# Nanobody mutations at the surface of an RluA family pseudouridine synthase

The target was an RluA family pseudouridine synthase from Thermodesulfobacteriota: MKGSIILPEILYEDKHILVINKPPGLIIQGAKKDKESLLTILKNFIKKRDNKAGNVFLGIVHRLDKKVSGALVFAKRSKSAKRLFESFQKKEIIKLYLAVVEGVLKGEGIWEDYLLWDSKKRKTVVLKEASKNTKKAITFYFTLYNFKNRTFVLLFPITGRKHQLRAVLFKRGYPIIGDIKYGSKKRILNGKAILLHSLYLSFPHPINKEKLEFWAKVPDYFFFNVKHKEKILRLLKNVHKYLNRIKYEENKNFK

The starting nanobody was: EVQLVESGGGLVQPGRSLTLSCAASGFTIEYYLMGWYRQAPGKQRELVAAIHGFIPNYADSVKGRFTISRDNAKNSIYLQMNSLRPEDTALYYCARLVPLLEGYEVLVWGQGTQVTVSS

Folding the sequences together gives this model.
Amino acid sequence: MKGSIILPEILYEDKHILVINKPPGLIIQGAKKDKESLLTILKNFIKKRDNKAGNVFLGIVHRLDKKVSGALVFAKRSKSAKRLFESFQKKEIIKLYLAVVEGVLKGEGIWEDYLLWDSKKRKTVVLKEASKNTKKAITFYFTLYNFKNRTFVLLFPITGRKHQLRAVLFKRGYPIIGDIKYGSKKRILNGKAILLHSLYLSFPHPINKEKLEFWAKVPDYFFFNVKHKEKILRLLKNVHKYLNRIKYEENKNFK
Amino acid sequence: EVQLVESGGGLVQPGRSLTLSCAASGFTIEYYLMGWYRQAPGKQRELVAAIHGFIPNYADSVKGRFTISRDNAKNSIYLQMNSLRPEDTALYYCARLVPLLEGYEVLVWGQGTQVTVSS
């Protein structure tokens, strides 16, 4: 045996947090096959590395779907978990996704949608108008480039609704490649993955509030052309400008 | 004012070891991506190693021989260089970095410390 370990790439670690690049096809935590879960893998690694006698704490503060890859943060202390969770609730987090969709999507803009979780079908339905049981979803989209009837698109979900990006792209006729539940015609990695990747994650450190930034390397099976990286930086600046404008308007007083 | 000051360079025989130090002032390194670059005569500067929090990354040419570490109490990073080769001869720079989608951007350079490996 080569001695190789199937450990997710670790992007950052200190006493309080652990940031990784999640591979596709790996559940974060679950009752069935929990020995193969991401949480179990990471806890076992930390226990062995640090020679800990007791249980290792890792707090889940946000999730990525099983078939989604990319940046994910865990809390290593319960106090840090509480503070990170509060940052997610207060929308102090920036999560930028890369998706590859079927079809030729053009332009950039903001999508506002009303989402309803259908528990029987275990999928999210996008409705045209608000109703009692819907939740509002807001998504920035930024087309990077097209290639052979496919589009590489950056997505910034201002809201974090269940299956939000998958549902809103499907509603508009641009299913994420590999996402059979939401209209894709293709399987990726024998059904293990969809072409949706948490590319960039930014959040305040739970202890000192310093803003941290992380980029998760795009998996090879996306066939992403890195020459478009400068366009990604420009689009990220636009997202920051929008968020600053909203924050300024919300903090504006009649003085 | 932000400054990075390297030390520990010198002349060493092949197969020996050397430890470089970089002391930072004007900011606290604990939360920032830090690294070591080197420039051999006639060559471009190249990344040797980087560290973010406690997570190191290495250039392929130095994996298994070099170790980057940090000491937050001393506001310093280190480069332990083992099994030195003549090809490791270079001016070594400490740097404060920003991660990019691929690679890094250097925000602050140190002044450099010379490492010479010769018999």

Numbering is sequential along each chain and follows no antibody scheme. Every structure here was computed rather than measured, and every effect on binding reflects how a prediction model judged the interface.

The site centred on two stretches of the target, each with a strand and an adjoining loop: Ile10 to Lys15, and His205 to Trp215. In the binder's CDR1, Tyr31 and Tyr32 hydrogen-bonded to target Asn208 and Glu210, respectively. CDR2 lay along target Tyr12, Glu13 and Asp14, while CDR3 met target Trp215 and Val226.

## Y31T and L100Y

Binder Tyr31 rested against target Asn208 and hydrogen-bonded to it, while Leu100 in CDR3 only grazed target Trp215. With threonine and tyrosine in their places, predicted affinity fell sharply. No reliable pose emerged, so the lost ring and the added bulk both remained possible causes.

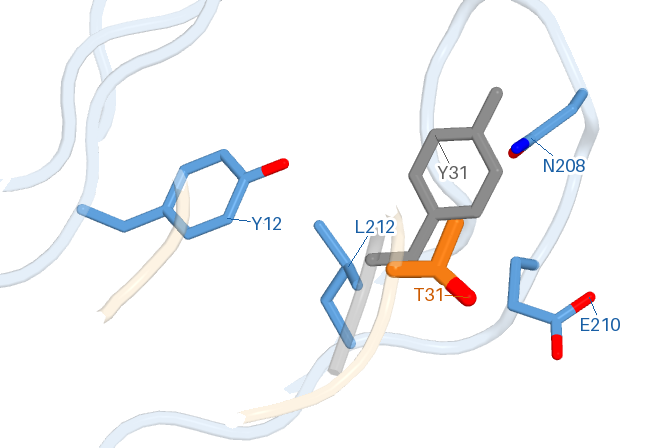
Y31T overlaid on the parent pose, with the old side chain gray, the new one orange, and target Tyr12, Asn208, Glu210 and Leu212 blue. The close-ups each come from a single predicted structure, whose polar contacts are dashed; the description keeps to bonds found in a majority of the models.

## H52E and G53L

In CDR2, His52 lay against target Tyr12 and Phe214, and Gly53 brushed target Tyr12 and Glu13. The calculation strongly disfavored this mutant and could not place it with confidence. Glutamate may have been repelled by this acidic stretch, or leucine may have lacked room.

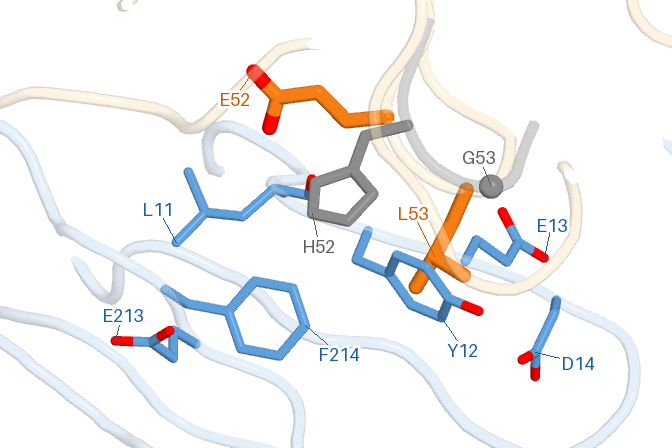
H52E and G53L on the parent pose, near target Tyr12, Glu13 and Phe214.

## F54W

Phe54 in CDR2 contacted target Glu13 and Asp14 and shared a backbone-to-backbone hydrogen bond with Glu13. Predicted affinity rose greatly with tryptophan. Trp54 kept those interactions and also reached target Lys15, so the larger ring probably helped by covering more of the loop. This mutant became the parent sequence.

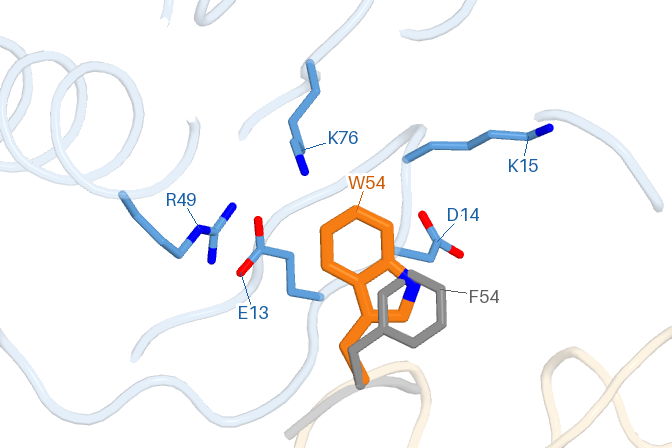
F54W beside target Glu13, Asp14 and Lys15.

## W54N and E102Y

Binder Trp54 covered target Glu13 to Lys15, and Glu102 in CDR3 touched target Val226 and formed a salt bridge with target Lys229. Replacing both was predicted to be severely damaging. The binding mode was unresolved, but losing the ring, the charge pair or both could account for it.

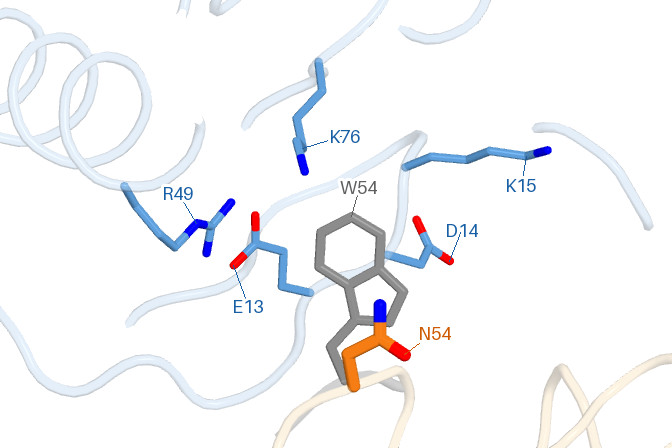
W54N on the parent pose, near target Glu13, Asp14 and Lys15.

## I55M and L101G

Ile55 in CDR2 nestled against target Ile10, Tyr12 and Glu13, and Leu101 in CDR3 leaned on target Trp215. The mutant badly underperformed in silico, with no dependable pose. Glycine removed a hydrophobic side chain and methionine replaced a branched one with a flexible one, possibly loosening both patches.

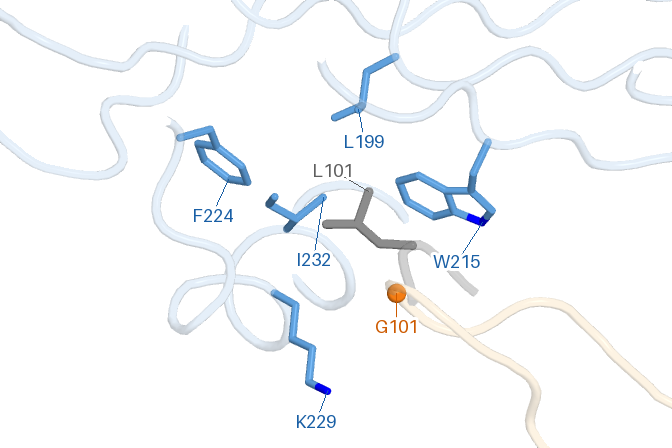
L101G on the parent pose, near target Leu199, Trp215 and Phe224.

## Y31S and E102F

In the parent sequence, Tyr31 touched target His205 and Asn208, and Glu102 met target Val226 and Lys229. This pair was computed to be unfavorable.

Ser31 still touched target His205 and hydrogen-bonded to Asn208, while Phe102 kept the Val226 contact without the salt bridge. Elsewhere, binder Leu33 gained contact with target Tyr12, and binder His52 left target Phe214 and bonded to the backbone of target Leu11. The lost charge pair or this rearrangement may have been the cost.

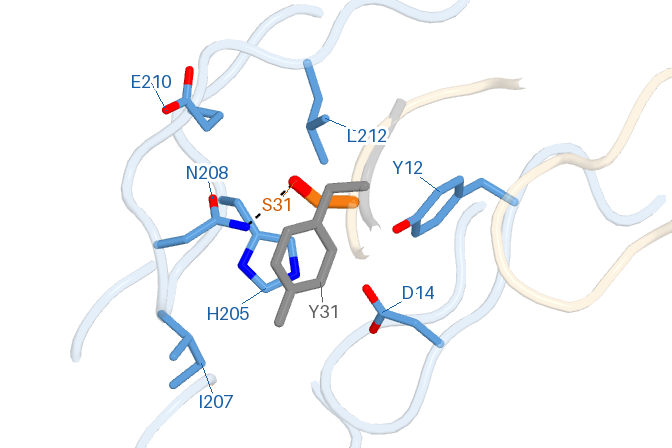
Y31S beside target His205 and Asn208.

## Y31F and G53L

These mutations took the hydroxyl off binder Tyr31, next to target His205 and Asn208, and enlarged binder Gly53, which skimmed target Tyr12 and Glu13. Predicted affinity dropped steeply, and no convincing complex formed. Both mutants carrying G53L had now fared poorly, suggesting crowding there, although it was never tested alone.

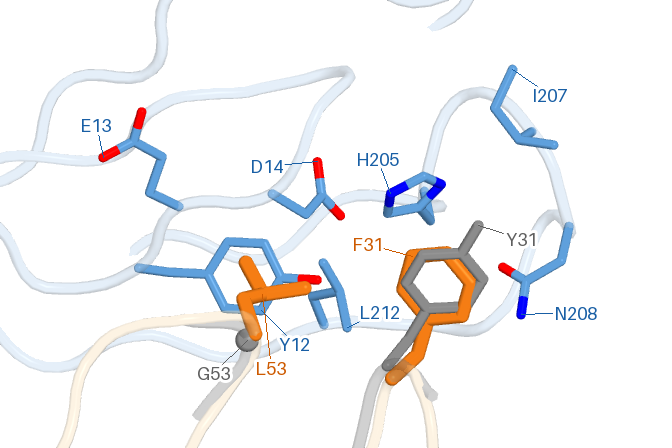
Y31F and G53L on the parent pose, near target Tyr12, Glu13, His205 and Asn208.

## Y31Q and L100W

Binder Tyr31 sat against target His205 and Asn208, and in this parent Leu100 contacted target Leu233. The combination was heavily disfavored by the calculation. Without a trustworthy pose, contacts could not explain why, though tryptophan may have been too bulky.

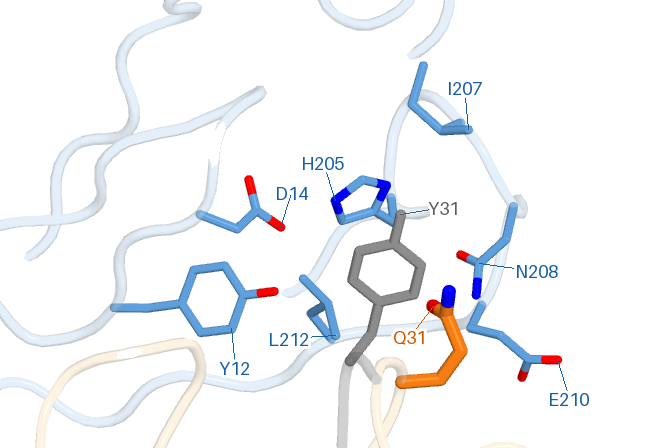
Y31Q on the parent pose, near target His205 and Asn208.

## Y32N and G53D

Binder Tyr32 lay on target Glu210 and hydrogen-bonded to it, while Gly53 lightly touched target Tyr12 and Glu13. The mutations were computed to be highly unfavorable, leaving the binder's position uncertain. Asparagine may have been too short to reach Glu210, and aspartate would have added negative charge near target Glu13 and Asp14.

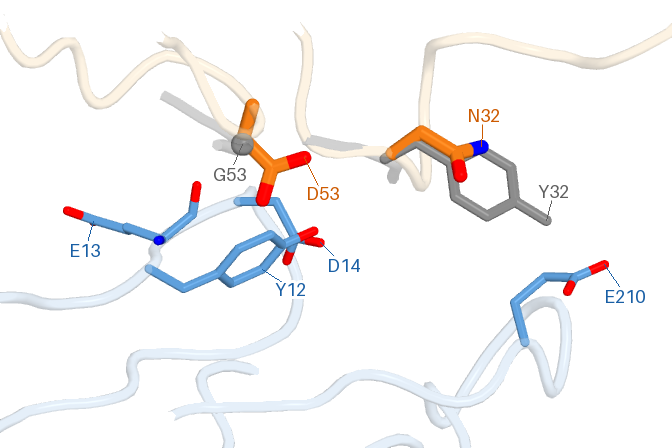
Y32N and G53D on the parent pose, near target Glu13, Asp14 and Glu210.

## Y31S and W54N

Small polar residues replaced two binder aromatics, Tyr31 on target His205 and Asn208, and Trp54 on target Glu13 to Lys15. This mutant underperformed in silico by a wide margin and had no reliable pose. Ser31 had earlier been compatible with a defined complex, so suspicion fell more on W54N.

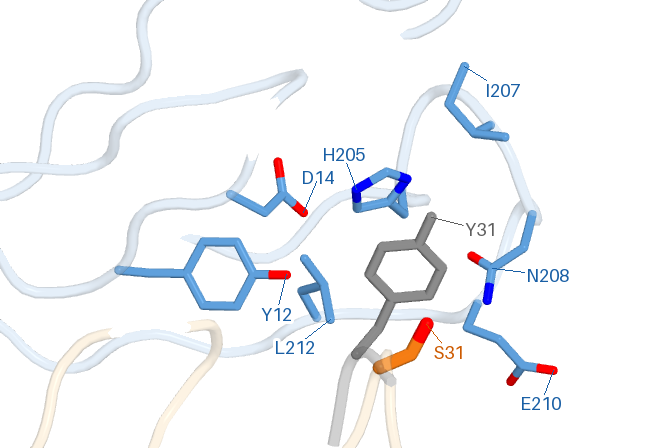
Y31S on the parent pose, near target His205 and Asn208.

## Y31M and W54A

The same two binder rings, facing the target's Asn208 and Asp14 loops, became methionine and alanine. The exchange was predicted to be very damaging, and the complex was poorly defined. Every mutant lacking an aromatic residue at position 54 behaved this way, consistent with a need for a broad ring.

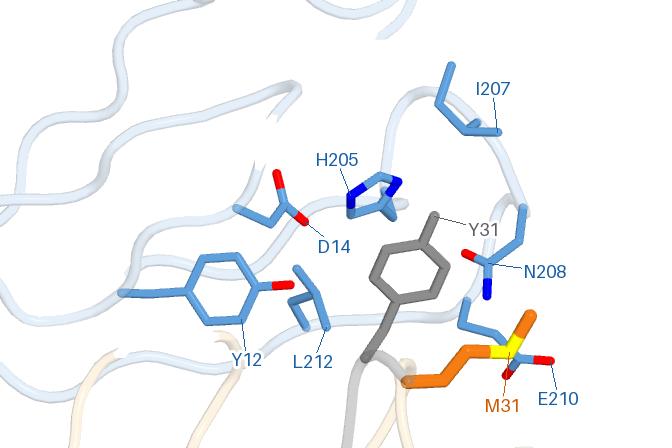
Y31M on the parent pose, near target His205, Asn208 and Leu212.

## Y31S and V98R

Binder Tyr31 contacted target His205 and Asn208, whereas Val98 in CDR3 hardly reached target Glu213. Here predicted affinity rose substantially. Ser31 hydrogen-bonded to Asn208, and Arg98 lay along Glu213 and formed a salt bridge with it.

The charge pair was the likelier cause, since arginine has the reach that valine lacks and Y31S had appeared in two losing mutants, but V98R was not tested alone. Both mutations entered the parent sequence.

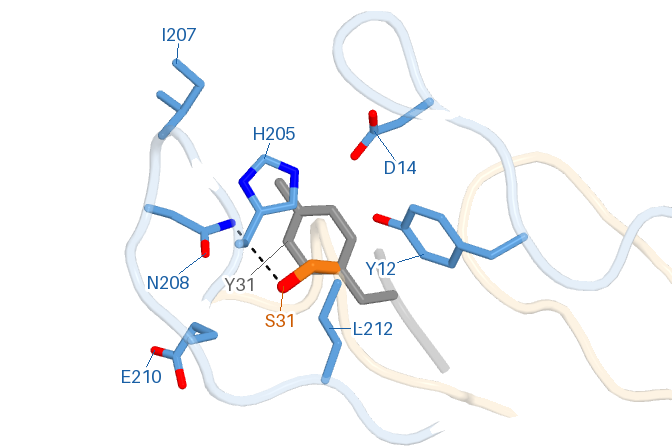
Y31S beside target His205, Asn208 and Glu210.

## H52Y

Binder His52 sat against the rings of target Tyr12 and Phe214. Tyrosine was predicted to be tolerated, with essentially no change. It kept both contacts, added target Leu212 and hydrogen-bonded to the backbone of target Glu213. The contacts did not explain why this brought no gain, and the parent sequence kept histidine.

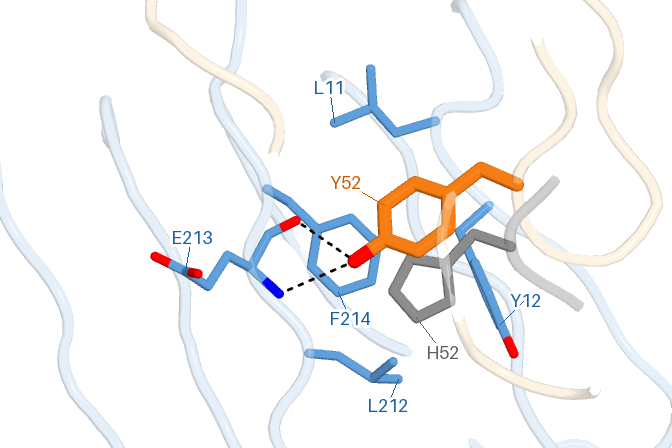
H52Y beside target Tyr12, Leu212, Glu213 and Phe214.

## I55G and L100W

Binder Ile55 covered target Ile10, Tyr12 and Glu13, while Leu100 made only marginal contact with target Trp215. The calculation strongly disfavored the pair and gave no credible pose. Stripping away the isoleucine side chain plausibly hurt, though every mutant with an aromatic residue at position 100 also fared badly.

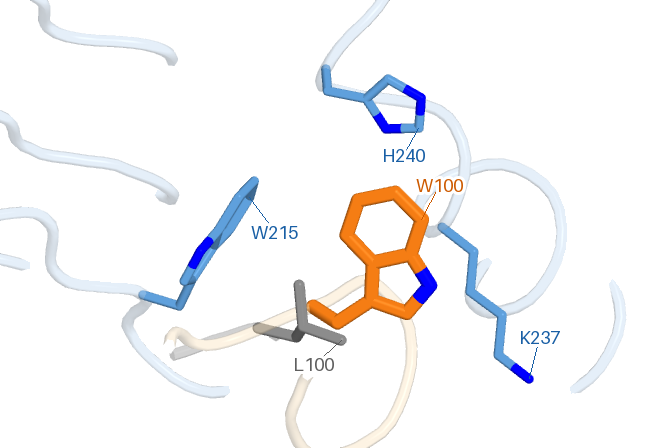
L100W on the parent pose, near target Trp215, Lys237 and His240.

## W54Y and P99K

Binder Trp54 spanned target Glu13 to Lys15. Pro99 in CDR3 pressed against target Glu213 and Trp215, with a backbone hydrogen bond to the latter. Predicted affinity fell when both were replaced.

Tyr54 kept the Glu13 and Asp14 interactions but traded packing against Lys15 for a hydrogen bond to its backbone. Lys99 retained only the backbone bond. Reduced packing at either position was a likely reason.

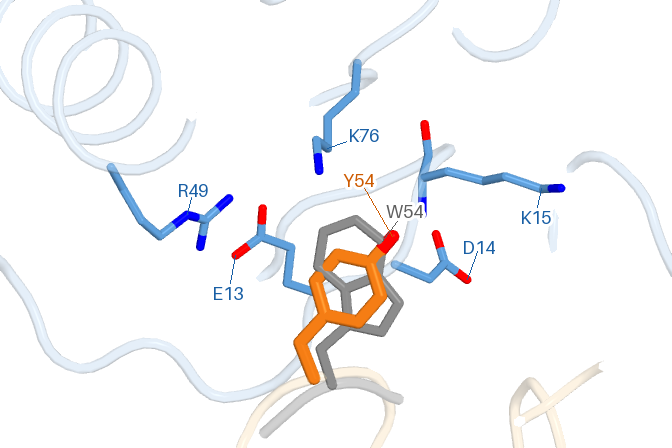
W54Y beside target Glu13, Asp14 and Lys15.

## I55N and P99R

This mutant altered binder Ile55, on target Ile10, Tyr12 and Glu13, and binder Pro99, on target Glu213 and Trp215. It was computed to be strongly unfavorable. Asn55 touched Tyr12 and bonded to the Glu13 backbone but lost Ile10, while Arg99 kept just the backbone bond to Trp215. Hydrogen bonds apparently could not make up for the missing nonpolar contact.

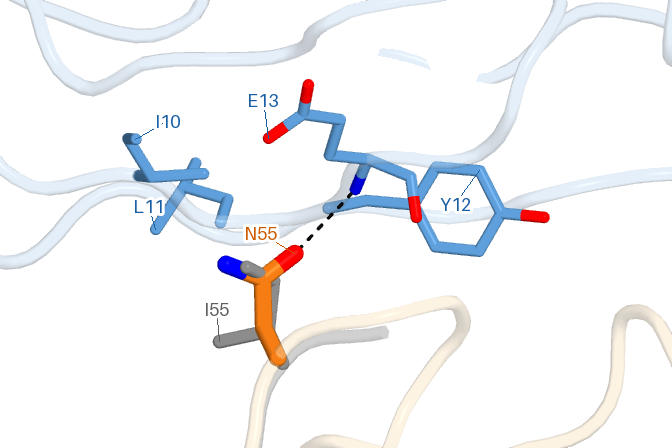
I55N beside target Ile10, Tyr12 and Glu13.

## S31V and Y32R

In CDR1, Ser31 hydrogen-bonded to target Asn208, and Tyr32 touched and hydrogen-bonded to target Glu210. The mutant outperformed the parent sequence in silico. Val31 fitted against target His205, Asn208, Glu210 and Leu212, and Arg32 lay on Glu210 and formed a salt bridge. Broader packing, charge pairing or both may have helped, and both mutations were kept.

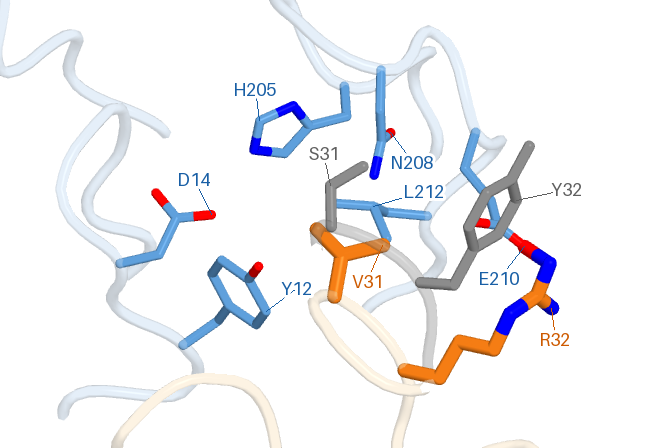
S31V and Y32R beside target His205, Asn208, Glu210 and Leu212.

## What the predictions favor

The best design carried Y31V, Y32R, F54W and V98R. Its interface was modelled with confidence, and it far outperformed the starting nanobody in silico.

Its sequence was: EVQLVESGGGLVQPGRSLTLSCAASGFTIEVRLMGWYRQAPGKQRELVAAIHGWIPNYADSVKGRFTISRDNAKNSIYLQMNSLRPEDTALYYCARLRPLLEGYEVLVWGQGTQVTVSS

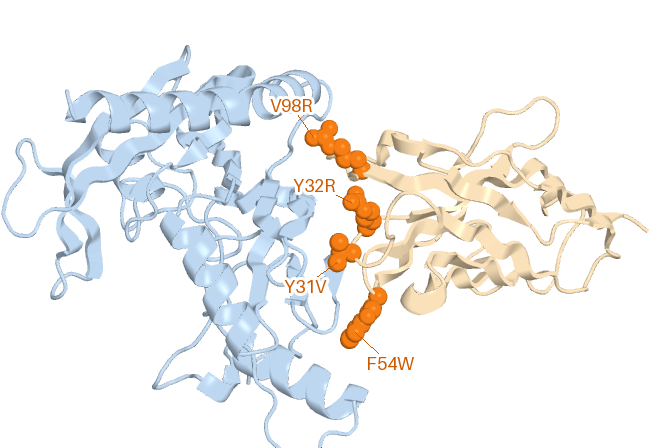
The final complex, with the target pale blue, the binder pale orange and side chains that differ from the start as orange spheres.

In CDR2, the predictions favored a large aromatic residue at position 54, preferably tryptophan, over target Glu13 to Lys15, and hydrophobic Ile55 against target Ile10 to Glu13. Histidine and tyrosine served about equally at binder position 52.

In CDR1 and CDR3, they favored arginines at 32 and 98, paired with target Glu210 and Glu213, and a compact valine at 31. Binder Pro99 and Leu101 were best left on target Trp215, and binder Glu102 beside target Val226.

The changes to avoid are less certain, because they all came in pairs. The predictions went against acidic residues at binder positions 52 or 53, leucine at 53, small residues at 54, aromatics at 100 or 102, long basic side chains at 99, and loss of hydrophobic packing at 55 or 101.